The binder, a nanobody, covered a largely β-stranded surface of the copper chaperone PCu(A)C from Arenimonas (the sequence may be one domain of it). These structures and binding effects were all computed, not measured, and could be mistaken.

Target: MLAGYALLRNRCATPQSVRSVASQDFAATTMHETLVENGVSRMREVAAVTIPAGGIATFQPGGRHLMLMRPKRALHTGDRVVLRFKLVDGREVRADFVIREQAPK

Starting nanobody: QVQLVESGGGLVQAGGSLRLSCAASGFTFSNAIVGWYRQAPGKEREFVAAIDLSDGSTYYADSVKGRFTISRDNAKNTVYLQMNSLKPEDTAVYYCAVYRYTPYGLILSGGYWGQGTQVTVSS

Structure prediction before any mutation:
Amino acid sequence: MLAGYALLRNRCATPQSVRSVASQDFAATTMHETLVENGVSRMREVAAVTIPAGGIATFQPGGRHLMLMRPKRALHTGDRVVLRFKLVDGREVRADFVIREQAPK
Amino acid sequence: QVQLVESGGGLVQAGGSLRLSCAASGFTFSNAIVGWYRQAPGKEREFVAAIDLSDGSTYYADSVKGRFTISRDNAKNTVYLQMNSLKPEDTAVYYCAVYRYTPYGLILSGGYWGQGTQVTVSS
């Protein structure tokens, strides 16, 4: 299981929402957020991430992140994977990701 | 090969100012977004500010709007975060990250992160 981090930039005049993420290199990919309940951190899957018109949304350590599960091949630092982000309006956007060591907390 | 170094942190009184720097080496800032994030002890890392180096657009978290300004100096390959009117709740380790545009436009790949610089605002 890998965590994916990104910054999403929306250059459009209308809000854009990502409803799902997929990759040919992983059997499952989901978007999650961290919740704190009674002092305990939990991850919860989110159905969509909205990027304001002309704005950004981020995935970062300790916050919202991508969960990349059950790799279909061995992955090493420096390997490239492609993620496909499906928008609520049906468009699909591809992004290249590089496998890296996780940033320190 | 790509390295980001944050600097400019320190101890400051409430109401004071600091300027943080994020200097890049092994990478020339272009067609990228540089972001500042912060993490207080026991809390999640949160977004602070970003600048899109392709068109100069800037973005700020609501909690810092009007107090913090992100800017760049292309000659020094450096991005700055000017923090004014600092409050004790601004106390955190501040990280910069750089995200390159993908060939597909809307979504950037995972970023390069620095090691962070401590900012402490005393009341």

Numbering is sequential along each chain, with no antibody scheme. The binder's CDR3 loop paired its backbone with the target strand carrying Leu7 and Arg9, next to a hydrophobic patch of Leu8, Phe85, Val93 and Ala95. CDR2 met the target's Arg9 and Arg11, while framework residues lay around the target's Ile56 and Gln60. Each step mutated the parent sequence, meaning the best binder so far, and only improvements were carried forward.

## Step 1: positions 110 and 111

With glycine 110 to alanine and glycine 111 to leucine, the variant was predicted to bind about as well as the parent sequence. In CDR3, Gly110 had made a backbone hydrogen bond with the target's Tyr5, and Gly111 had grazed Tyr5 and Arg100. The variant could not be placed reliably, so contacts did not explain the tolerance.

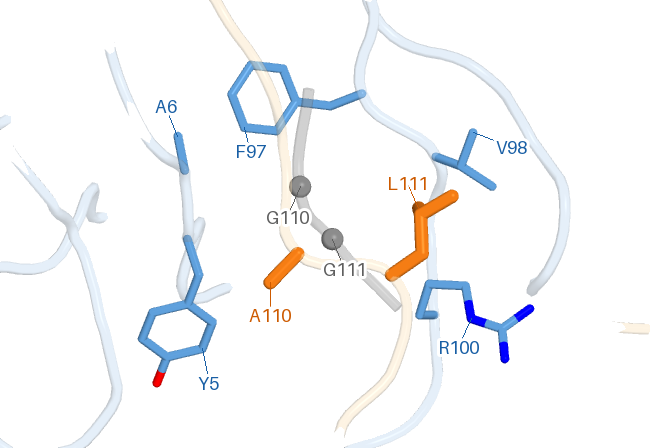
Glycine 110 to alanine and glycine 111 to leucine near target Tyr5 and Arg100, with old side chains gray, new ones orange and target residues blue. Only one of the repeated predictions is pictured each time, with dashes for its possible hydrogen bonds; the discussion ignores those that don't recur across predictions.

## Step 2: position 55

Aspartate 55 to tyrosine gave weaker computed binding. This CDR2 aspartate had formed a salt bridge with the target's Arg9. No dependable structure emerged, but a bulky, neutral ring was probably a poor substitute for a negative charge beside arginine.

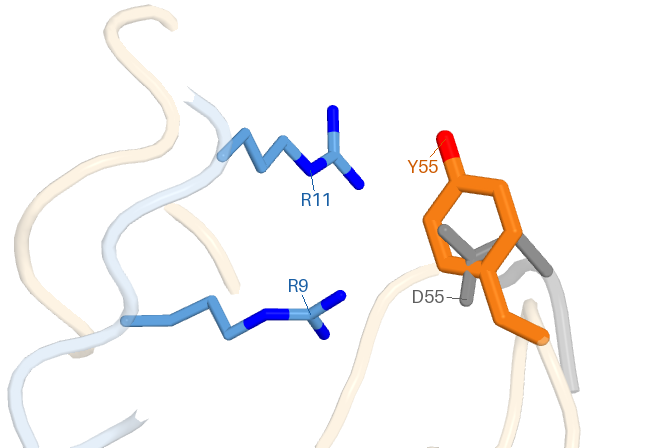
Aspartate 55 to tyrosine, with target Arg9 and Arg11.

## Step 3: positions 101 and 108

Modeling suggested that tyrosine 101 to phenylalanine with leucine 108 to asparagine loosened binding. Tyr101 had hydrogen-bonded to the target's Arg11, and Leu108 had lain against the target's Leu7, backbone paired to backbone. The new arrangement was uncertain, and losing either the hydroxyl or the greasy side chain could have been responsible.

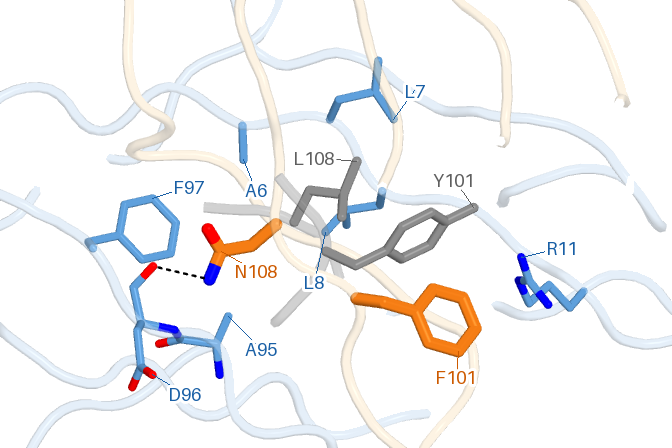
Tyrosine 101 to phenylalanine and leucine 108 to asparagine, near target Leu7 and Arg11.

## Step 4: positions 59 and 111

For tyrosine 59 to leucine with glycine 111 to arginine, predicted binding worsened. The binder's Tyr59 had hydrogen-bonded to the target's Arg9 and Gly54 backbone while resting on Gly55 and Ile56. Leucine lacks the hydroxyl, and Arg111 might have repelled the target's Arg100. With no trustworthy structure, both remained guesses.

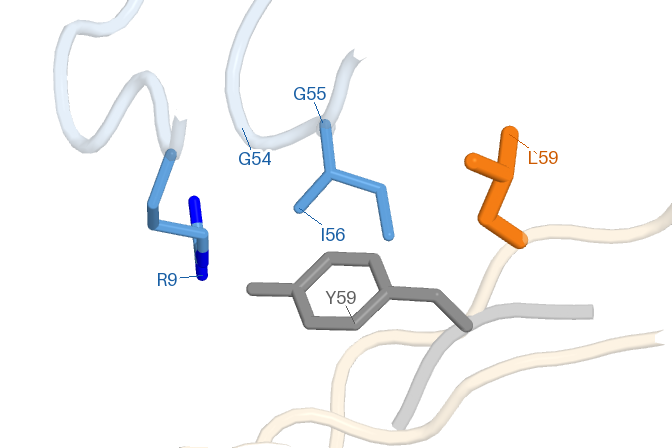
Tyrosine 59 to leucine, with target Arg9, Gly54, Gly55 and Ile56.

## Step 5: position 102

The threonine 102 to tryptophan variant was expected to bind more weakly than the parent sequence. Thr102, in CDR3, had touched the target's Ala95. The large indole may not have fitted there, though the model was too unsure to show a clash.

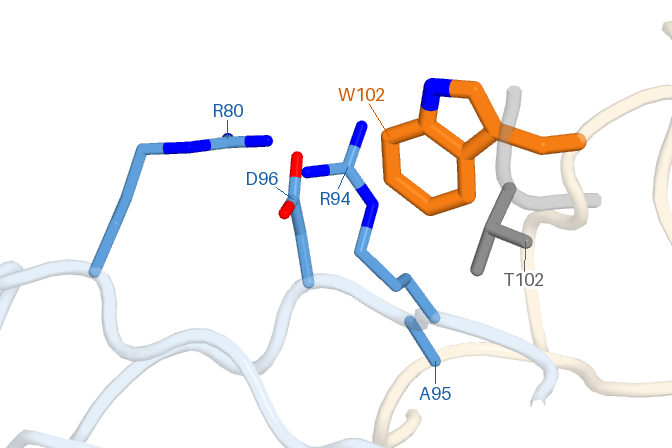
Threonine 102 to tryptophan, near target Arg94, Ala95 and Asp96.

## Step 6: position 99

Computed binding fell with tyrosine 99 to leucine. This CDR3 ring had covered the target's Ala6 and Leu7. The variant's placement was unresolved, but the loss suggested that hydrophobicity alone was insufficient and that tyrosine's shape or hydroxyl mattered.

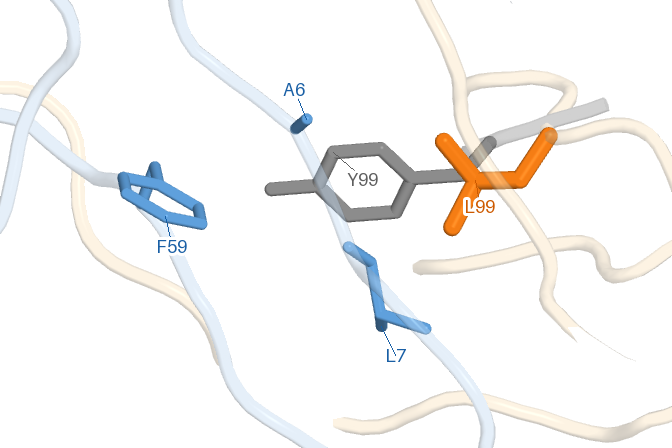
Tyrosine 99 to leucine, with target Ala6, Leu7 and Phe59.

## Step 7: positions 99 and 101

In the model, tyrosine 99 to proline with tyrosine 101 to tryptophan weakened binding. Proline could hardly cover the target's Ala6 and Leu7 as Tyr99 had, and tryptophan lacked the hydroxyl Tyr101 had offered Arg11. Either could have hurt, and no reliable geometry was available.

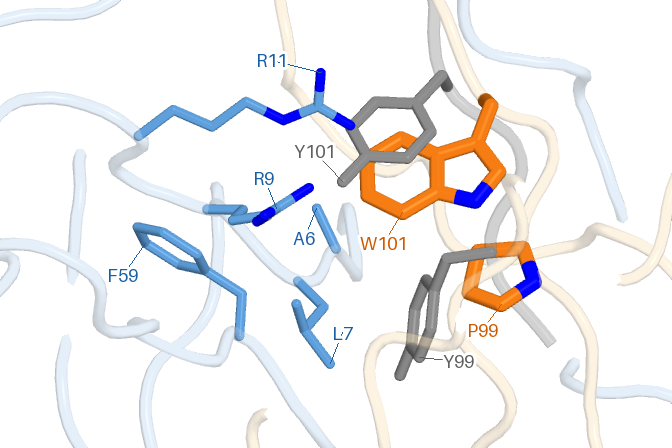
Tyrosine 99 to proline and tyrosine 101 to tryptophan, near target Ala6, Leu7 and Arg11.

## Step 8: positions 50 and 99

The prediction for alanine 50 to tyrosine with tyrosine 99 to histidine was poorer binding. Ala50, in CDR2, had only brushed the target's Ile56. A ring there might have crowded the interface, while histidine offered Ala6 and Leu7 a smaller, more polar partner. The complex was too uncertain to tell.

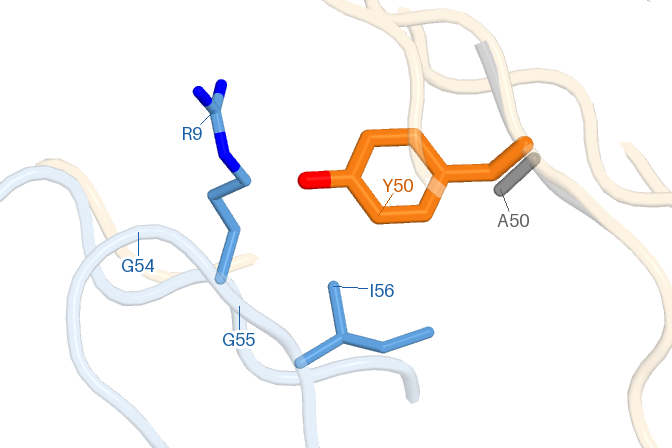
Alanine 50 to tyrosine, near target Gly55 and Ile56.

## Step 9: position 107

The isoleucine 107 to leucine variant and the parent sequence were predicted to bind about equally. Ile107 had reached the target's Leu8, Phe85, Val93 and Ala95, whereas leucine kept only Leu8. The binder's Tyr112 also lost its hydrogen bond to the target's Arg100. These losses left the tie unexplained.

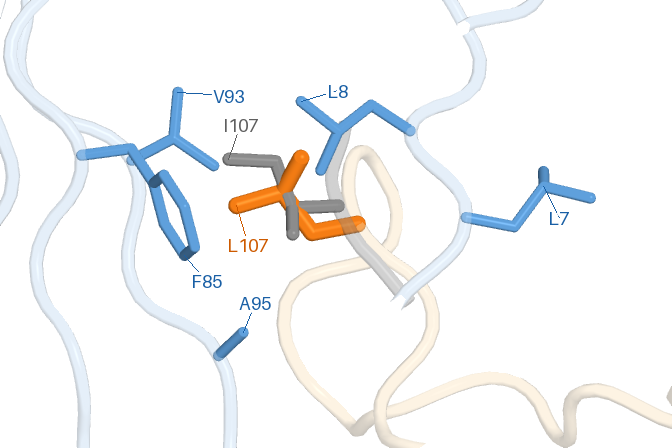
Isoleucine 107 to leucine, with target Leu8, Phe85, Val93 and Ala95.

## Step 10: position 106

Leucine 106 to methionine produced tighter computed binding and entered the parent sequence. Methionine retained the backbone bond with the target's Arg9 and the contacts with Leu87 and Val93, while leaving Asn10.

Elsewhere, the binder's Asp55 gained a salt bridge to Arg11, its Tyr99 and Ser109 bonded to the target backbone at Phe59 and Asp96 respectively, and its Tyr112 lost the bond to Arg100. The flexible, unbranched side chain perhaps let the loop settle better.

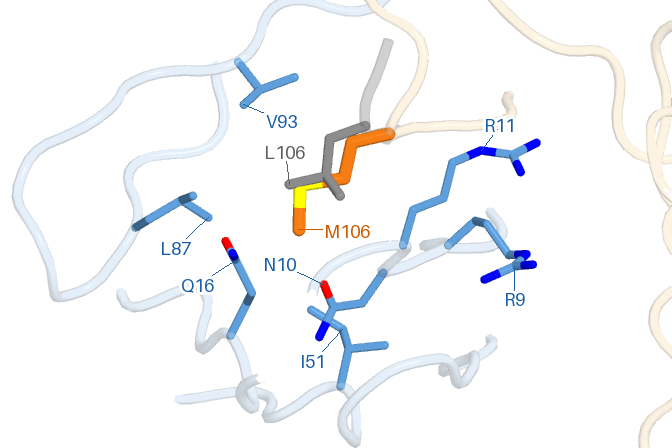
Leucine 106 to methionine, with target Arg9, Asn10, Leu87 and Val93.

## Step 11: positions 55 and 112

Modeling indicated that aspartate 55 to asparagine with tyrosine 112 to valine loosened binding greatly. Asp55 had bridged the target's Arg9 and Arg11, and Tyr112 had leaned on Arg100. No credible structure resulted. Removing the charge fitted the loss in step 2, but removing the ring could also have contributed.

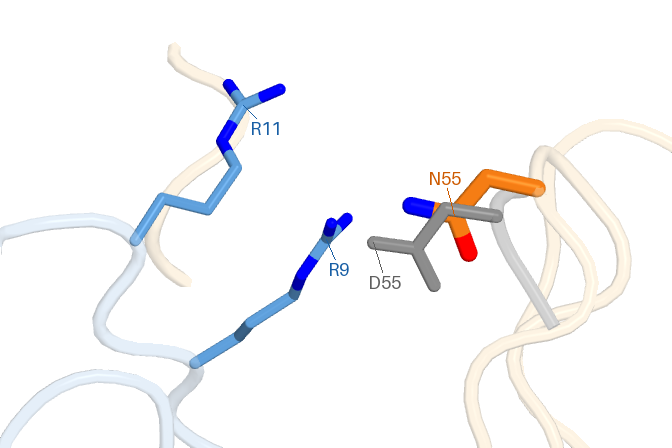
Aspartate 55 to asparagine, with target Arg9 and Arg11.

## Step 12: positions 105 and 111

With glycine 105 to aspartate and glycine 111 to proline, predicted binding improved, and both mutations were kept. Position 105 had no lasting target contact before or after. Pro111 preserved the backbone bond that Gly111 by then made to the target's Arg100, and added contact with Tyr5.

The binder's Tyr59 regained its bond to Gly54 but stopped leaning on Arg9, and the new Tyr99 and Ser109 bonds disappeared. Proline may have stiffened CDR3 usefully, though neither mutation was tested alone.

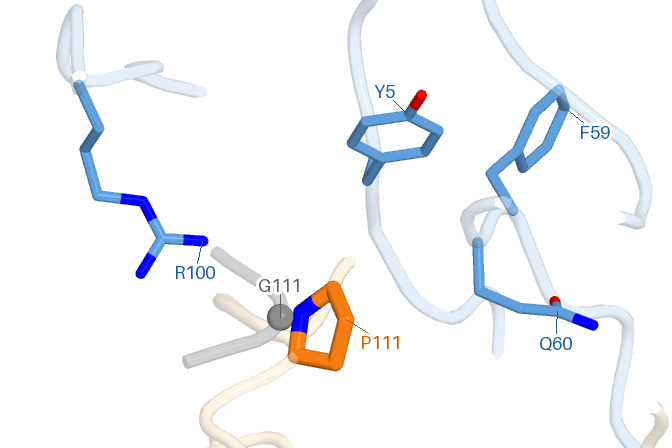
Glycine 111 to proline, with target Tyr5 and Arg100.

## Step 13: positions 108 and 109

The variant with leucine 108 to phenylalanine and serine 109 to glycine was expected to bind more weakly than the parent sequence. Phe108 held on to the target's Leu7 and also reached Arg9, while position 109 stayed without a stable partner. The binder's Tyr59 and Tyr101 lost their bonds to Gly54 and Arg11 respectively, outweighing the added contact, it seemed.

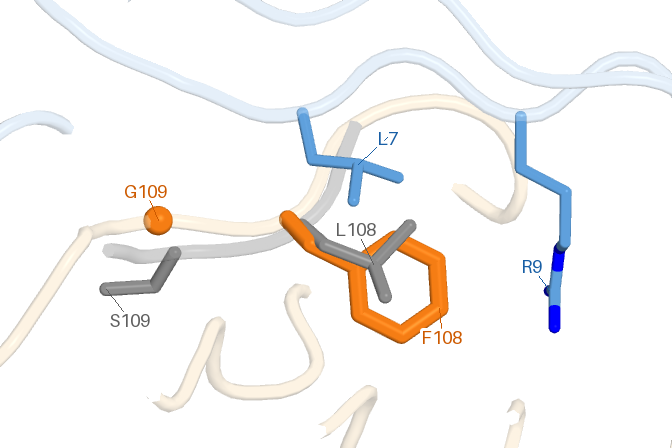
Leucine 108 to phenylalanine and serine 109 to glycine, with target Leu7 and Arg9.

## Step 14: position 108

Computed binding was much weaker for leucine 108 to phenylalanine alone. The ring again touched the target's Leu7 and Arg9. The same tyrosine bonds vanished, as did the bond from the binder's Ser54 to Arg11. This isolated phenylalanine as harmful, probably because its bulk disturbed the neighboring polar network.

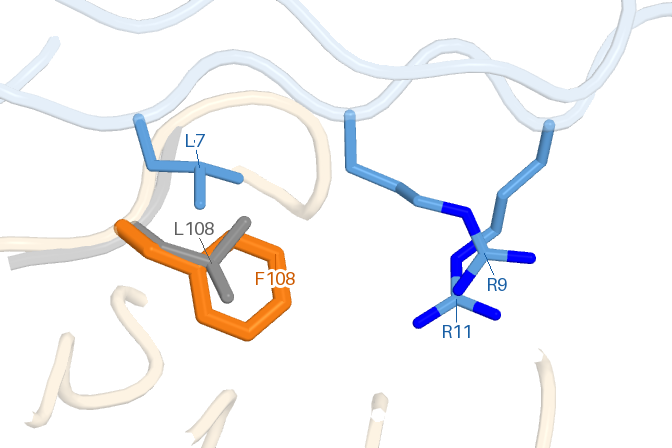
Leucine 108 to phenylalanine, with target Leu7, Arg9 and Arg11.

## Step 15: positions 101 and 107

The modeled complex suggested that tyrosine 101 to isoleucine with isoleucine 107 to leucine weakened binding sharply. Ile101 touched the target's Arg9 instead of bonding to Arg11, and Leu107 lost Val93, which the binder's Tyr104 picked up. Arg9 now paired with the binder's Asp105, abandoning Asp55, Ser57 and Tyr59. Since Leu107 had been neutral in an earlier parent, Ile101 was the likelier cause.

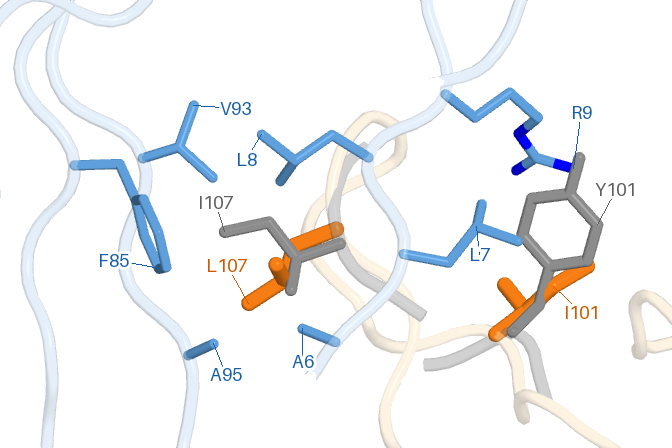
Tyrosine 101 to isoleucine and isoleucine 107 to leucine, near target Leu8, Arg9 and Phe85.

## Step 16: positions 107 and 108

For isoleucine 107 to valine with leucine 108 to phenylalanine, predicted binding worsened greatly. Val107 traded the target's Val93 for Phe97, and Phe108 stayed on Leu7. The binder's Asp52 drew against Arg9, but Ser54, Tyr59 and Tyr101 lost the same bonds as in step 14. Phenylalanine alone could have accounted for this result.

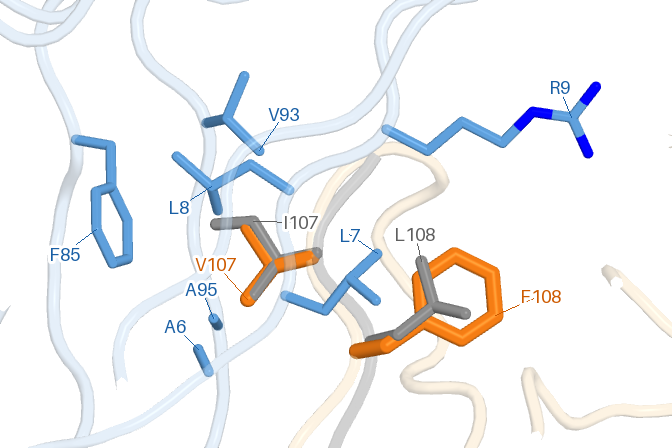
Isoleucine 107 to valine and leucine 108 to phenylalanine, near target Leu7, Leu8 and Phe85.

## Step 17: positions 104 and 107

With tyrosine 104 to asparagine and isoleucine 107 to valine, the variant was predicted to bind more tightly and became the parent sequence. Tyr104 had lacked a persistent partner at this stage, whereas Asn104 touched the target's Val93 and hydrogen-bonded to the Arg94 backbone. Val107 again exchanged Val93 for Phe97, and the binder's framework Tyr95 met the target's Lys105. The smaller side chains may have shared the patch better, but their contributions could not be separated.

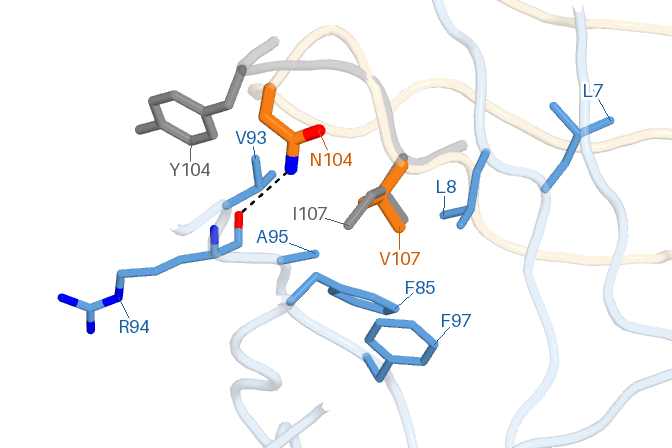
Tyrosine 104 to asparagine and isoleucine 107 to valine, with target Val93, Arg94 and Phe97.

## Step 18: positions 101 and 108

Computed binding dropped for tyrosine 101 to phenylalanine with leucine 108 to phenylalanine. Lacking a hydroxyl, Phe101 let go of the target's Arg11, while Phe108 again reached Arg9. The binder's Ile33 and Ser109 gained contact with Arg9 and Phe97 respectively, but Tyr59 lost its Gly54 bond and Pro111 left Tyr5. Either mutation could have contributed.

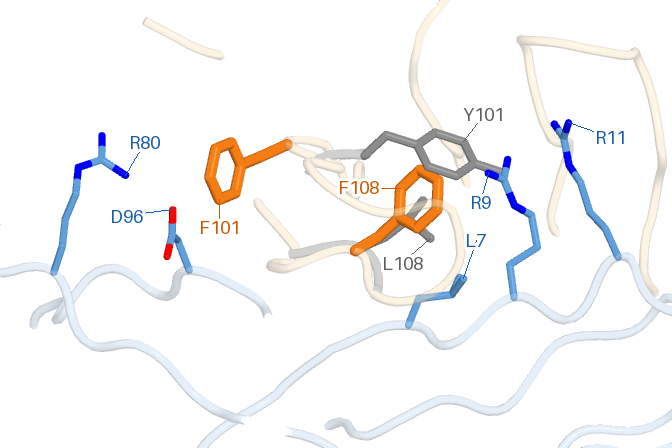
Tyrosine 101 to phenylalanine and leucine 108 to phenylalanine, with target Leu7, Arg9 and Arg11.

## What the predictions favored

The best design came from step 17 and carried Asn104, Asp105, Met106, Val107 and Pro111. Its predicted binding was far better than that of the starting nanobody, with moderate confidence in the interface.

Final nanobody: QVQLVESGGGLVQAGGSLRLSCAASGFTFSNAIVGWYRQAPGKEREFVAAIDLSDGSTYYADSVKGRFTISRDNAKNTVYLQMNSLKPEDTAVYYCAVYRYTPNDMVLSGPYWGQGTQVTVSS

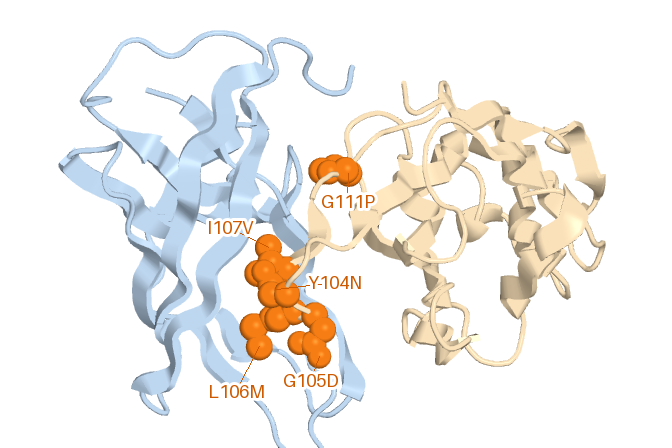
The whole final complex, with the target pale blue, the binder pale orange and side chains that differ from the start as orange spheres.

Around the target's Arg9 and Arg11, the predictions favored acidic and hydroxyl-bearing binder residues: Asp52, Ser54, Asp55, Ser57, Tyr59 and Tyr101. Along the target's strand, they favored backbone pairing through Met106 and Leu108, with Tyr99 covering Ala6 and Leu7.

The target's hydrophobic patch suited flexible methionine at binder position 106 and a compact aliphatic residue at 107, with Asn104 bonding to the backbone alongside. Pro111 and Tyr112 served the target's Tyr5 and Arg100, although Pro111, Asp105, Asn104 and Val107 improved the prediction only as members of pairs.

The clearest things to avoid in the binder were phenylalanine at 108, tryptophan at 102, and losing Asp55 or Tyr99. Every variant that replaced Tyr101 also fared worse, though always with a second mutation present. Extra contact generally did not pay in these models when it cost bonds to the target's arginines.